Sequence variants of a minibinder against prephenate dehydrogenase

The target was prephenate dehydrogenase, represented by this sequence: MADLINTLQNQIDRLEQQISLANEQQYQEPYFDEQLFQTNNIVTDKAFYLAKIKQTYQALMANIKSEKVEQITFLSDTLVNQIAALTRELATHNLRRKDLKNIFEETLAQKHMRHLDYLRRLQEMKYELELSPDVINQSKIAALDNRIYRCEQAINKIELEMENDGNLAE

The starting design was an 80-residue minibinder: SPPLTEEEIEDLETYASMLEGLIELYRQFAKFLAELAAHHNHEHGDHHHLHEQIQAVMDLLLKTLLGEEEYEEIMEMLAQ

Folding the sequences together gives this model.
């Protein structure tokens, strides 16, 4: 029970932070069904959906106290789906927005530096997992190894492109 | 496929971090609902449909977050 409550509060706090950091002035239609949040209206303010999540959370806590199992099950399913839907929307919103702006300028040197920085961060994440060797951590380490490999391939390609620009002015 | 841009890598890392948070939340809910179902069964009998509902929610969330191929790899590992 305490672990669930802490996890829920952390996820709600994370959603609130992501909404704050979005700096989004441009609204997109959500990928989820608005009925999940008990509205038929198109809502442009992500804080509205977070407020609905907080209402569902409070309703769940009240029904746990009264031990209404059918309501607990229904509200748990609703709350999980609401949190997942808003999380997915916020995560993919940045991907969609950047894809629309992805034609902006970036030099090869800037691209190279960002890839090197991400490689360093991936290696640090892997090192931290290796400090606590566990069977569950082995699958996470394998996923990081795959991400590291792809990042190294991208760096190699960027370095080849930088050599071509410097040598041939193509 | 083409090399990933730095922005695509950054966005994927953010997406992966958010998915890890969702997986942990789902894990805690599944644990809670399983404990609730066990308590309810002691008072009212067996409720296989509640366990099936929990499993269906877990399956949907994991498939949505991980993709079909990674989900199947994890399920094979857990079956061992």

All structures and binding effects described here were computed, and none was measured.

The first candidate combined L25V in the binder's first helix with L62I in its second, and the pair greatly improved predicted affinity. The starting design had no reliable placement on the target, whereas here V25 rested against target T7, L8 and Q11. Binder I62 made no persistent contact, so a better fit of the shorter valine was the likelier explanation, although neither mutation was tested alone. This candidate became the template, the best design so far and the basis for further mutations.

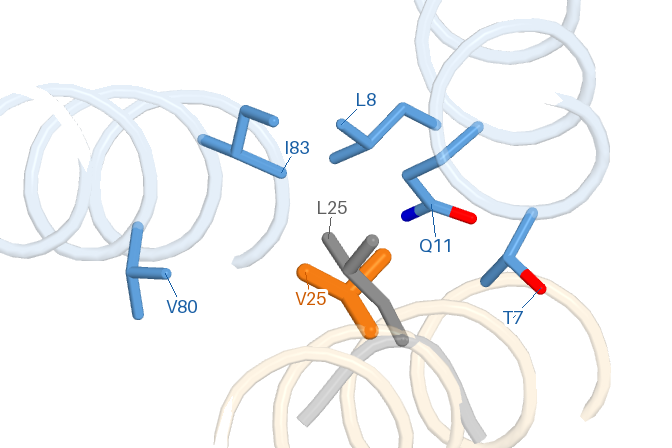
L25V beside target T7, L8 and Q11, with the old side chain in gray, the new one in orange and target residues in blue. Dashes in these pictures mark polar contacts in a single prediction; the text follows the consensus of the predictions, so the two can differ.

According to the model, G21N in the first helix weakened the interface. The glycine had only grazed target Q11 and R14. Asparagine leaned on R14, but the binder shifted and lost the backbone hydrogen bond between its M18 and target Q11, along with contacts to target T7 and L8. Having no side chain here probably let the helices lie close together. The template was kept.

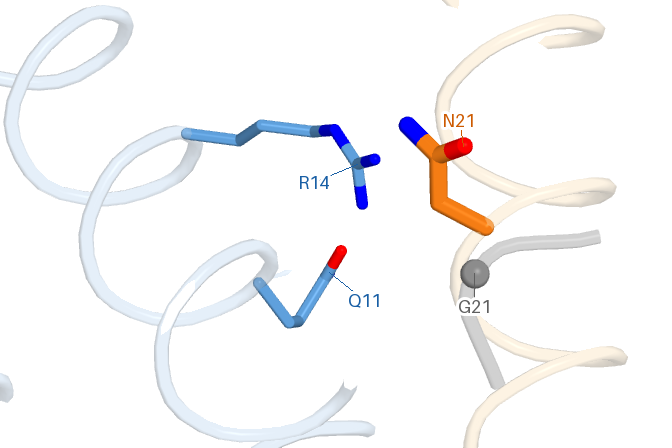
G21N with target Q11 and R14.

In silico, the affinity of the M18F candidate declined relative to the template. The first-helix methionine had lain against target Q18, T87 and L90. Phenylalanine kept Q18 and the backbone hydrogen bond to target Q11, but exchanged T87 and L90 for R14, to which binder S17 also gained a backbone hydrogen bond. A flexible chain apparently reached between the two target helices better than a rigid ring, and methionine was retained.

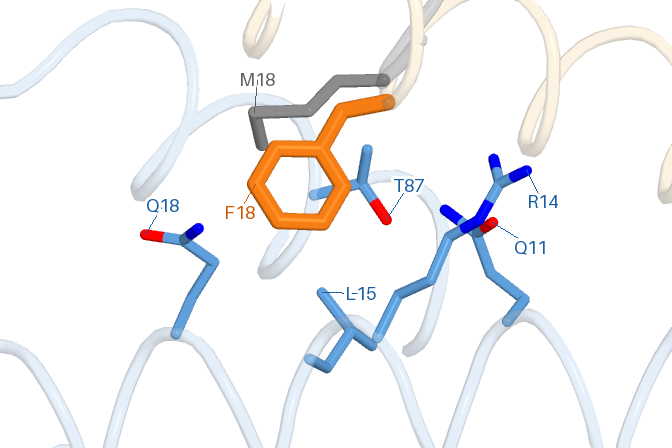
M18F among target Q11, R14, L15, Q18 and T87, with the old binder superposed on the new pose.

With E8Q, T14Y and S17Y in the first helix, the interaction was predicted to suffer. Binder T14 had touched target Q18, and S17 had brushed target R14. The tyrosines did more: Y14 hydrogen-bonded to target Q18 and the backbone of L90, and Y17 to target R14. However, binder position 8 lost its contact with target K98, the pose moved, and the backbone bond between binder M18 and target Q11 disappeared. These losses may have outweighed the new bonds, and the candidate was set aside.

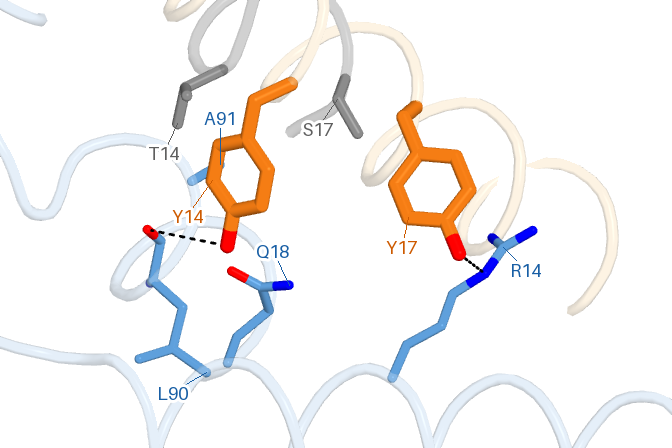
T14Y and S17Y with target R14, Q18, L90 and A91, the old binder overlaid on the new pose.

The model estimated that L12K and Q53S, one in each helix, made little difference to binding. Binder L12 and Q53 had made only glancing contact with target L95 and T73, respectively, and neither replacement held a contact. As the pose shifted, binder L61 met target N81 while binder L22 left target I83. Both mutated positions seemed peripheral, and the template stood.

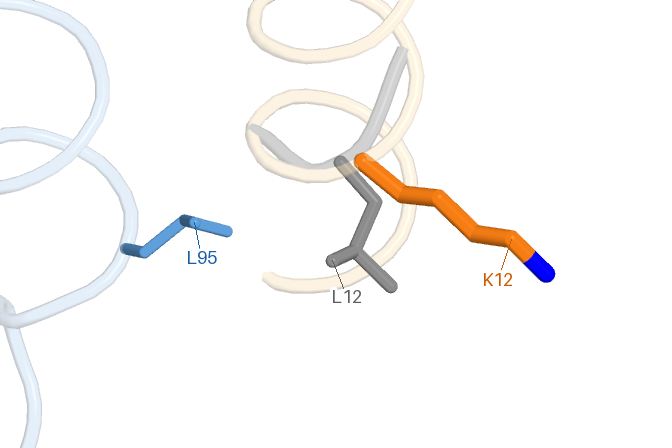
L12K with target L95.

Adding F29V and L33F to the first helix and I54L to the second was expected to make binding much weaker. Binder F29 had occupied a largely hydrophobic pocket formed by target L4, L8, L60, S76, L79 and V80, while binder L33 and I54 had only skimmed the target. The candidate could not be placed reliably and was discarded. Valine was plausibly too small for the pocket, though the other mutations may have contributed.

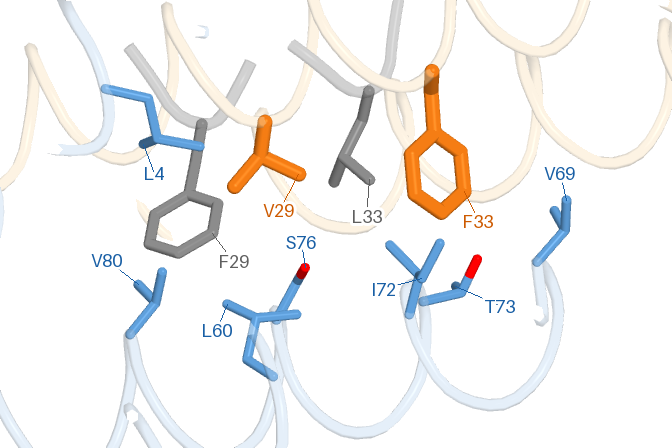
F29V and L33F overlaid on the template pose, with target residues including L4, L60, S76 and V80.

The combination of E8G, L61M and L65F left predicted affinity essentially as it was. Glycine gave up the contact of binder E8 with target K98. In the second helix, M61 lay against target V80 as the leucine had, and position 65 had no stable partner before or after. The E8 contact thus appeared dispensable, but none of these mutations was carried forward.

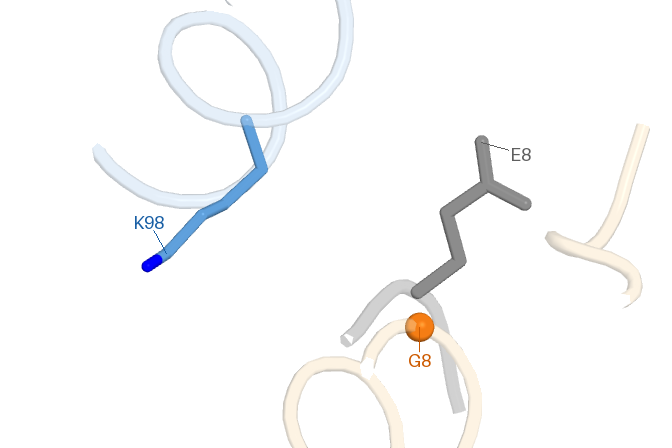
E8G with target K98.

The model indicated that D11K, Q28W and L33S, all in the first helix, severely weakened the interface. Binder D11 had formed a salt bridge with target K98, binder Q28 had rested on target D3, L4 and T7, and binder L33 had lightly touched target S76. Lysine would replace a charge attraction with repulsion, and tryptophan might crowd the target's N-terminal region. With no dependable pose, neither explanation could be checked. The template was unchanged.

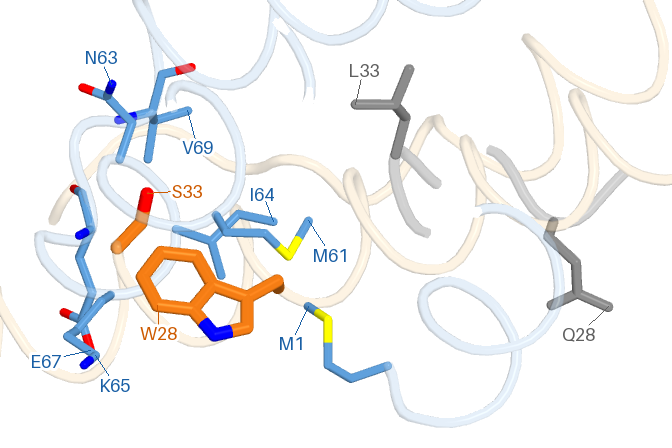
Q28W and L33S overlaid on the template pose, with target residues including M1, I64 and V69.

The computed affinity of the E8D candidate was on par with that of the template. Aspartate preserved the negative charge but, being shorter, only just reached target K98, against which glutamate had packed. This agreed with the earlier tolerance of glycine and suggested that binder position 8 contributed little. Glutamate stayed in the template.

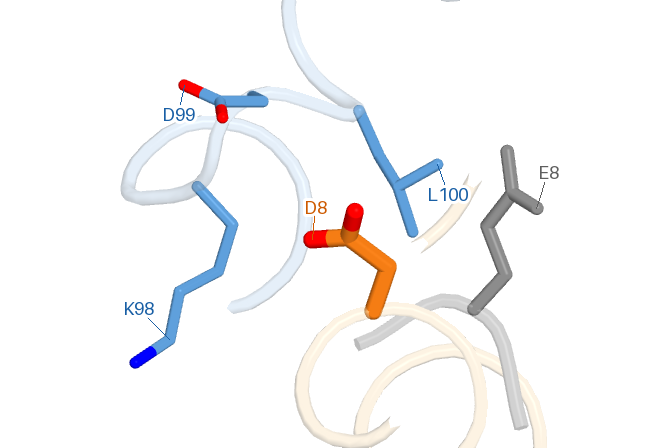
E8D with target K98, D99 and L100.

The predicted interaction between the target and the E24I candidate suffered. Binder E24, in the first helix, had lain against target T7, and with isoleucine no well-defined complex emerged. A long polar side chain may suit this spot beside a threonine better than a branched hydrophobic one, although the contacts alone did not explain the loss. The mutation was dropped.

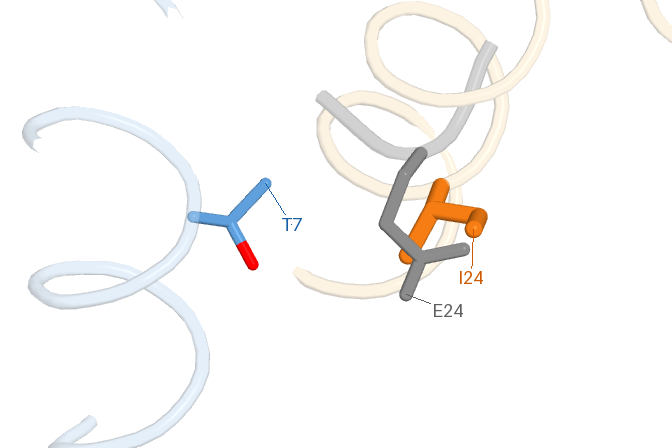
E24I overlaid on the template pose beside target T7.

By the model's estimate, E7D, M18Y and E24T together sharply diminished binding. Binder E7 had been only marginally in contact with target K98, but the other two mutations altered first-helix positions already seen to be sensitive. Tyrosine may have shared phenylalanine's difficulty in reaching target T87 and L90, while threonine, like isoleucine, put a branched side chain beside target T7. The candidate had no trustworthy pose to support either inference and was not kept.

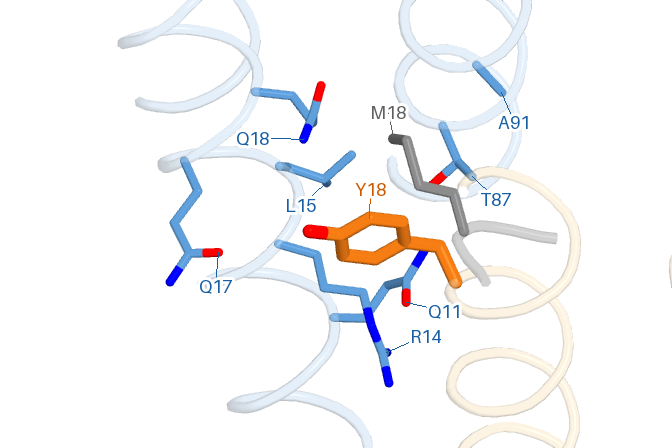
M18Y overlaid on the template pose, with target residues including Q11, R14, Q18 and T87.

Introducing D11F, Q28L and L65Y was predicted to make binding far weaker. Phenylalanine could not maintain the salt bridge to target K98, and leucine removed a polar group near target D3 and T7. Binder L65 had held no lasting contact. The loss of polar side chains from the first helix was a reasonable suspect, but the binding mode became uncertain and the effects could not be separated. The template remained in place.

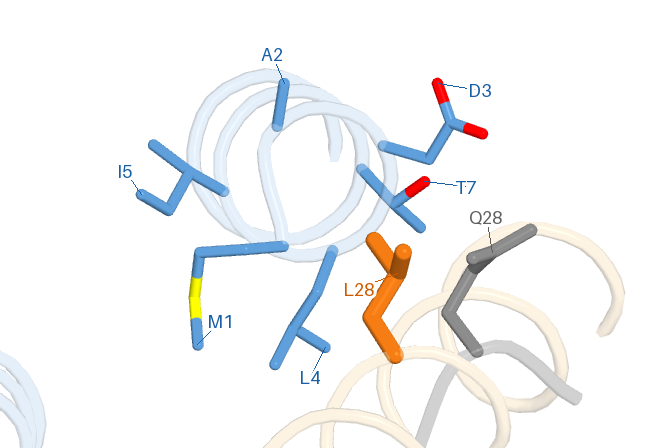
Q28L overlaid on the template pose, with target residues including D3, L4 and T7.

The second-helix pair L50R and V57S left modelled affinity about the same. Binder L50 had touched target V69, whereas arginine formed a salt bridge with target E70. Serine lost the valine's contacts with target T73 and D77. Elsewhere, binder E7 paired with target K98 and binder L61 reached target D77. The gains and losses may have cancelled, and neither mutation was adopted.

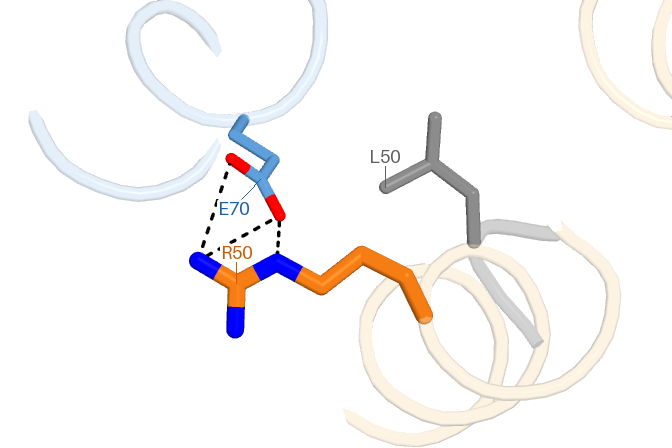
L50R with target E70, the old binder superposed on the new pose.

In the model, Y15E, Q28E and A37Y in the first helix greatly strengthened the interface. Binder A37 had made no consistent contact, but tyrosine reached target V69 and hydrogen-bonded to target T73. Binder E15 kept the contact with target A91, and E28 kept those with target D3, L4 and T7, despite bringing a like charge close to D3. Binder V25 lost touch with target T7, and binder L50 with target V69. The tyrosine, offering a ring to a hydrophobic neighbour and a hydroxyl to a polar one, was a plausible source of the gain, but its effect was not isolated. All three mutations entered the template.

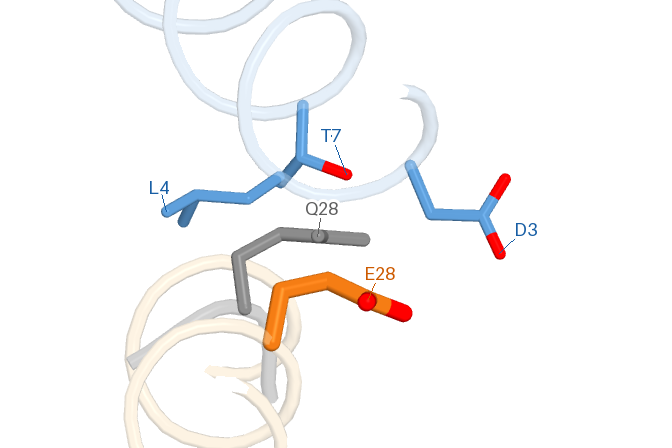
Q28E with target D3, L4 and T7, the old binder overlaid on the new pose.

In silico, the candidate carrying P3E and V25A fell far below this template in affinity. Binder P3 lay in a loop without a regular target partner, whereas V25 had sat against target L8 and Q11. No convincing pose was found. Alongside the first candidate, this suggested that alanine was too small and leucine perhaps too long at position 25, although both comparisons included a second mutation. Proline and valine were retained.

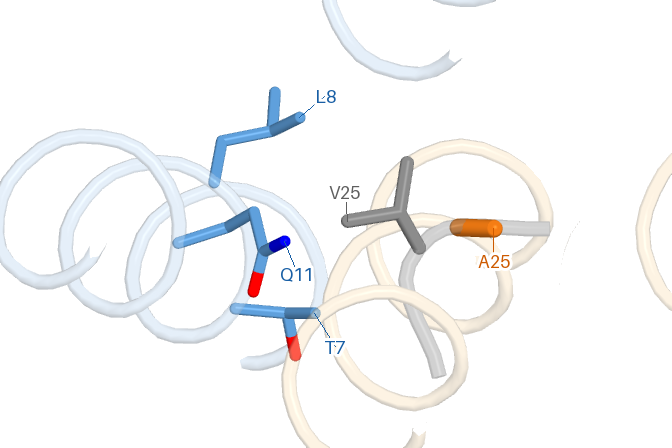
V25A overlaid on the template pose with target T7, L8 and Q11.

With L65E in the second helix, the interaction was predicted to benefit. Leucine had not engaged the target, and glutamate made only faint contact with target R147. The binder shifted, however, so that its E70 formed a salt bridge with target R88 and its E15 reached target L95, while its L19 left target A91. An acidic group near arginine may have favored this arrangement, with the gain arising largely elsewhere in the interface. L65E was incorporated into the template.

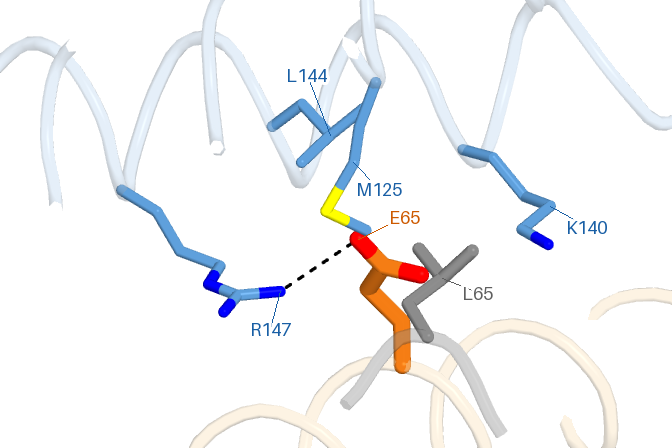
L65E with target M125, K140, L144 and R147, the old binder superposed on the new pose.

The model estimated that L22F and F32G in the first helix drastically reduced binding. Binder L22 had fitted against target I83, A84 and T87, and binder F32 had covered target M1, L4, I64 and I72. Phenylalanine could have overfilled the first site, while glycine would have vacated the second and might have destabilized the helix. The candidate lacked a credible pose, leaving each mutation's share unknown, and was not taken forward.

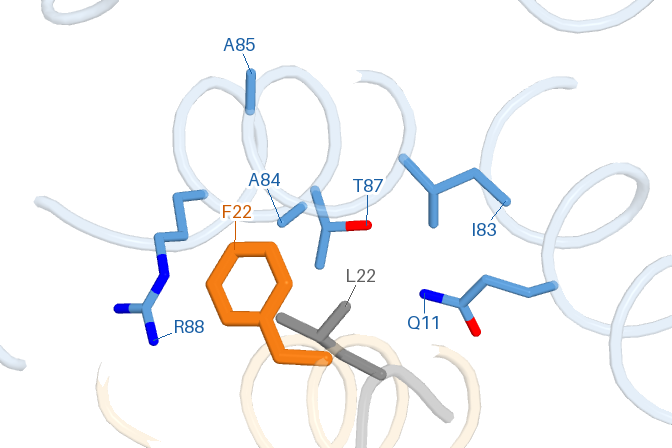
L22F overlaid on the template pose, with target residues including I83, A84 and T87.

Adding L4D and E65V to the binder was expected to make binding weaker. Binder position 4, in a loop, had no sustained contact with either side chain. Valine lost the light contact with target R147, and the pose moved, breaking the salt bridge from binder E70 to target R88, the hydrogen bond from binder K63 to target N81 and the contact of binder M18 with target R14. This was consistent with a preference for glutamate at position 65, though an effect of L4D could not be excluded. The template was kept.

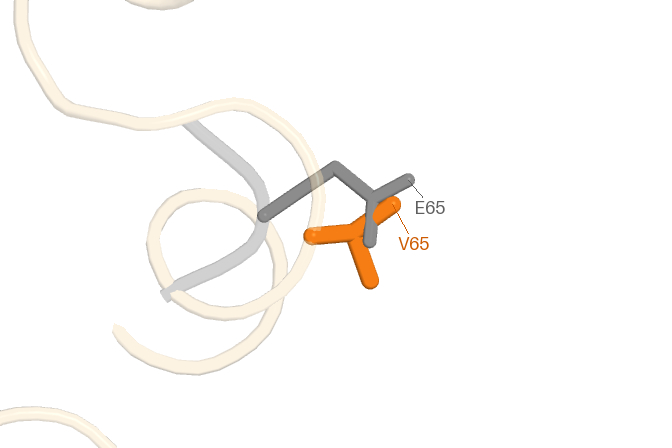
E65V, with the old binder overlaid on the new pose and no target residue near enough to be drawn.

The best design overall was therefore the L65E candidate, which carried Y15E, L25V, Q28E, A37Y, L62I and L65E. It was predicted to bind far better than the starting design, through a confidently modelled interface.

Its sequence was: SPPLTEEEIEDLETEASMLEGLIEVYREFAKFLAELYAHHNHEHGDHHHLHEQIQAVMDLLIKTELGEEEYEEIMEMLAQ

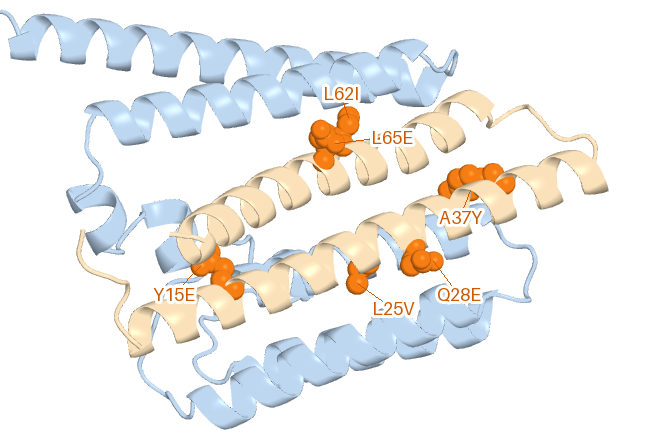
The whole final complex, with the target in pale blue, the binder in pale orange and side chains that differ from the start as orange spheres.

Taken together, the predictions favored a binder whose first helix carried a hydrophobic stripe of closely matched side chains. This comprised a flexible methionine at position 18 reaching target T87 and L90, leucine at 22 against target I83 and A84, a compact valine at 25 against target L8 and Q11, and phenylalanines at 29 and 32 on the hydrophobic surface around target L4. Glycine was preferred to asparagine at binder position 21, and glutamate to isoleucine at 24. Tyrosine at 37, introduced with glutamates at 15 and 28, met target V69 and T73. In the second helix, the predictions favored glutamate at 65, in a pose where binder K63 and E70 bonded to target N81 and R88, respectively. Of these preferences, only those at 18, 21, 24 and 65 rested on single mutations.

The predictions disfavored aromatic rings at binder position 18, as well as combinations that enlarged 22, shrank 25, 29 or 32, or replaced both the aspartate at 11 and the polar residue at 28. Changes at binder positions 8, 12, 50, 53, 57 and 61 could be tolerated but brought no evident gain. New hydrogen bonds and salt bridges did not in themselves ensure better predicted binding, and the favored designs added them while preserving the close fit of the first helix.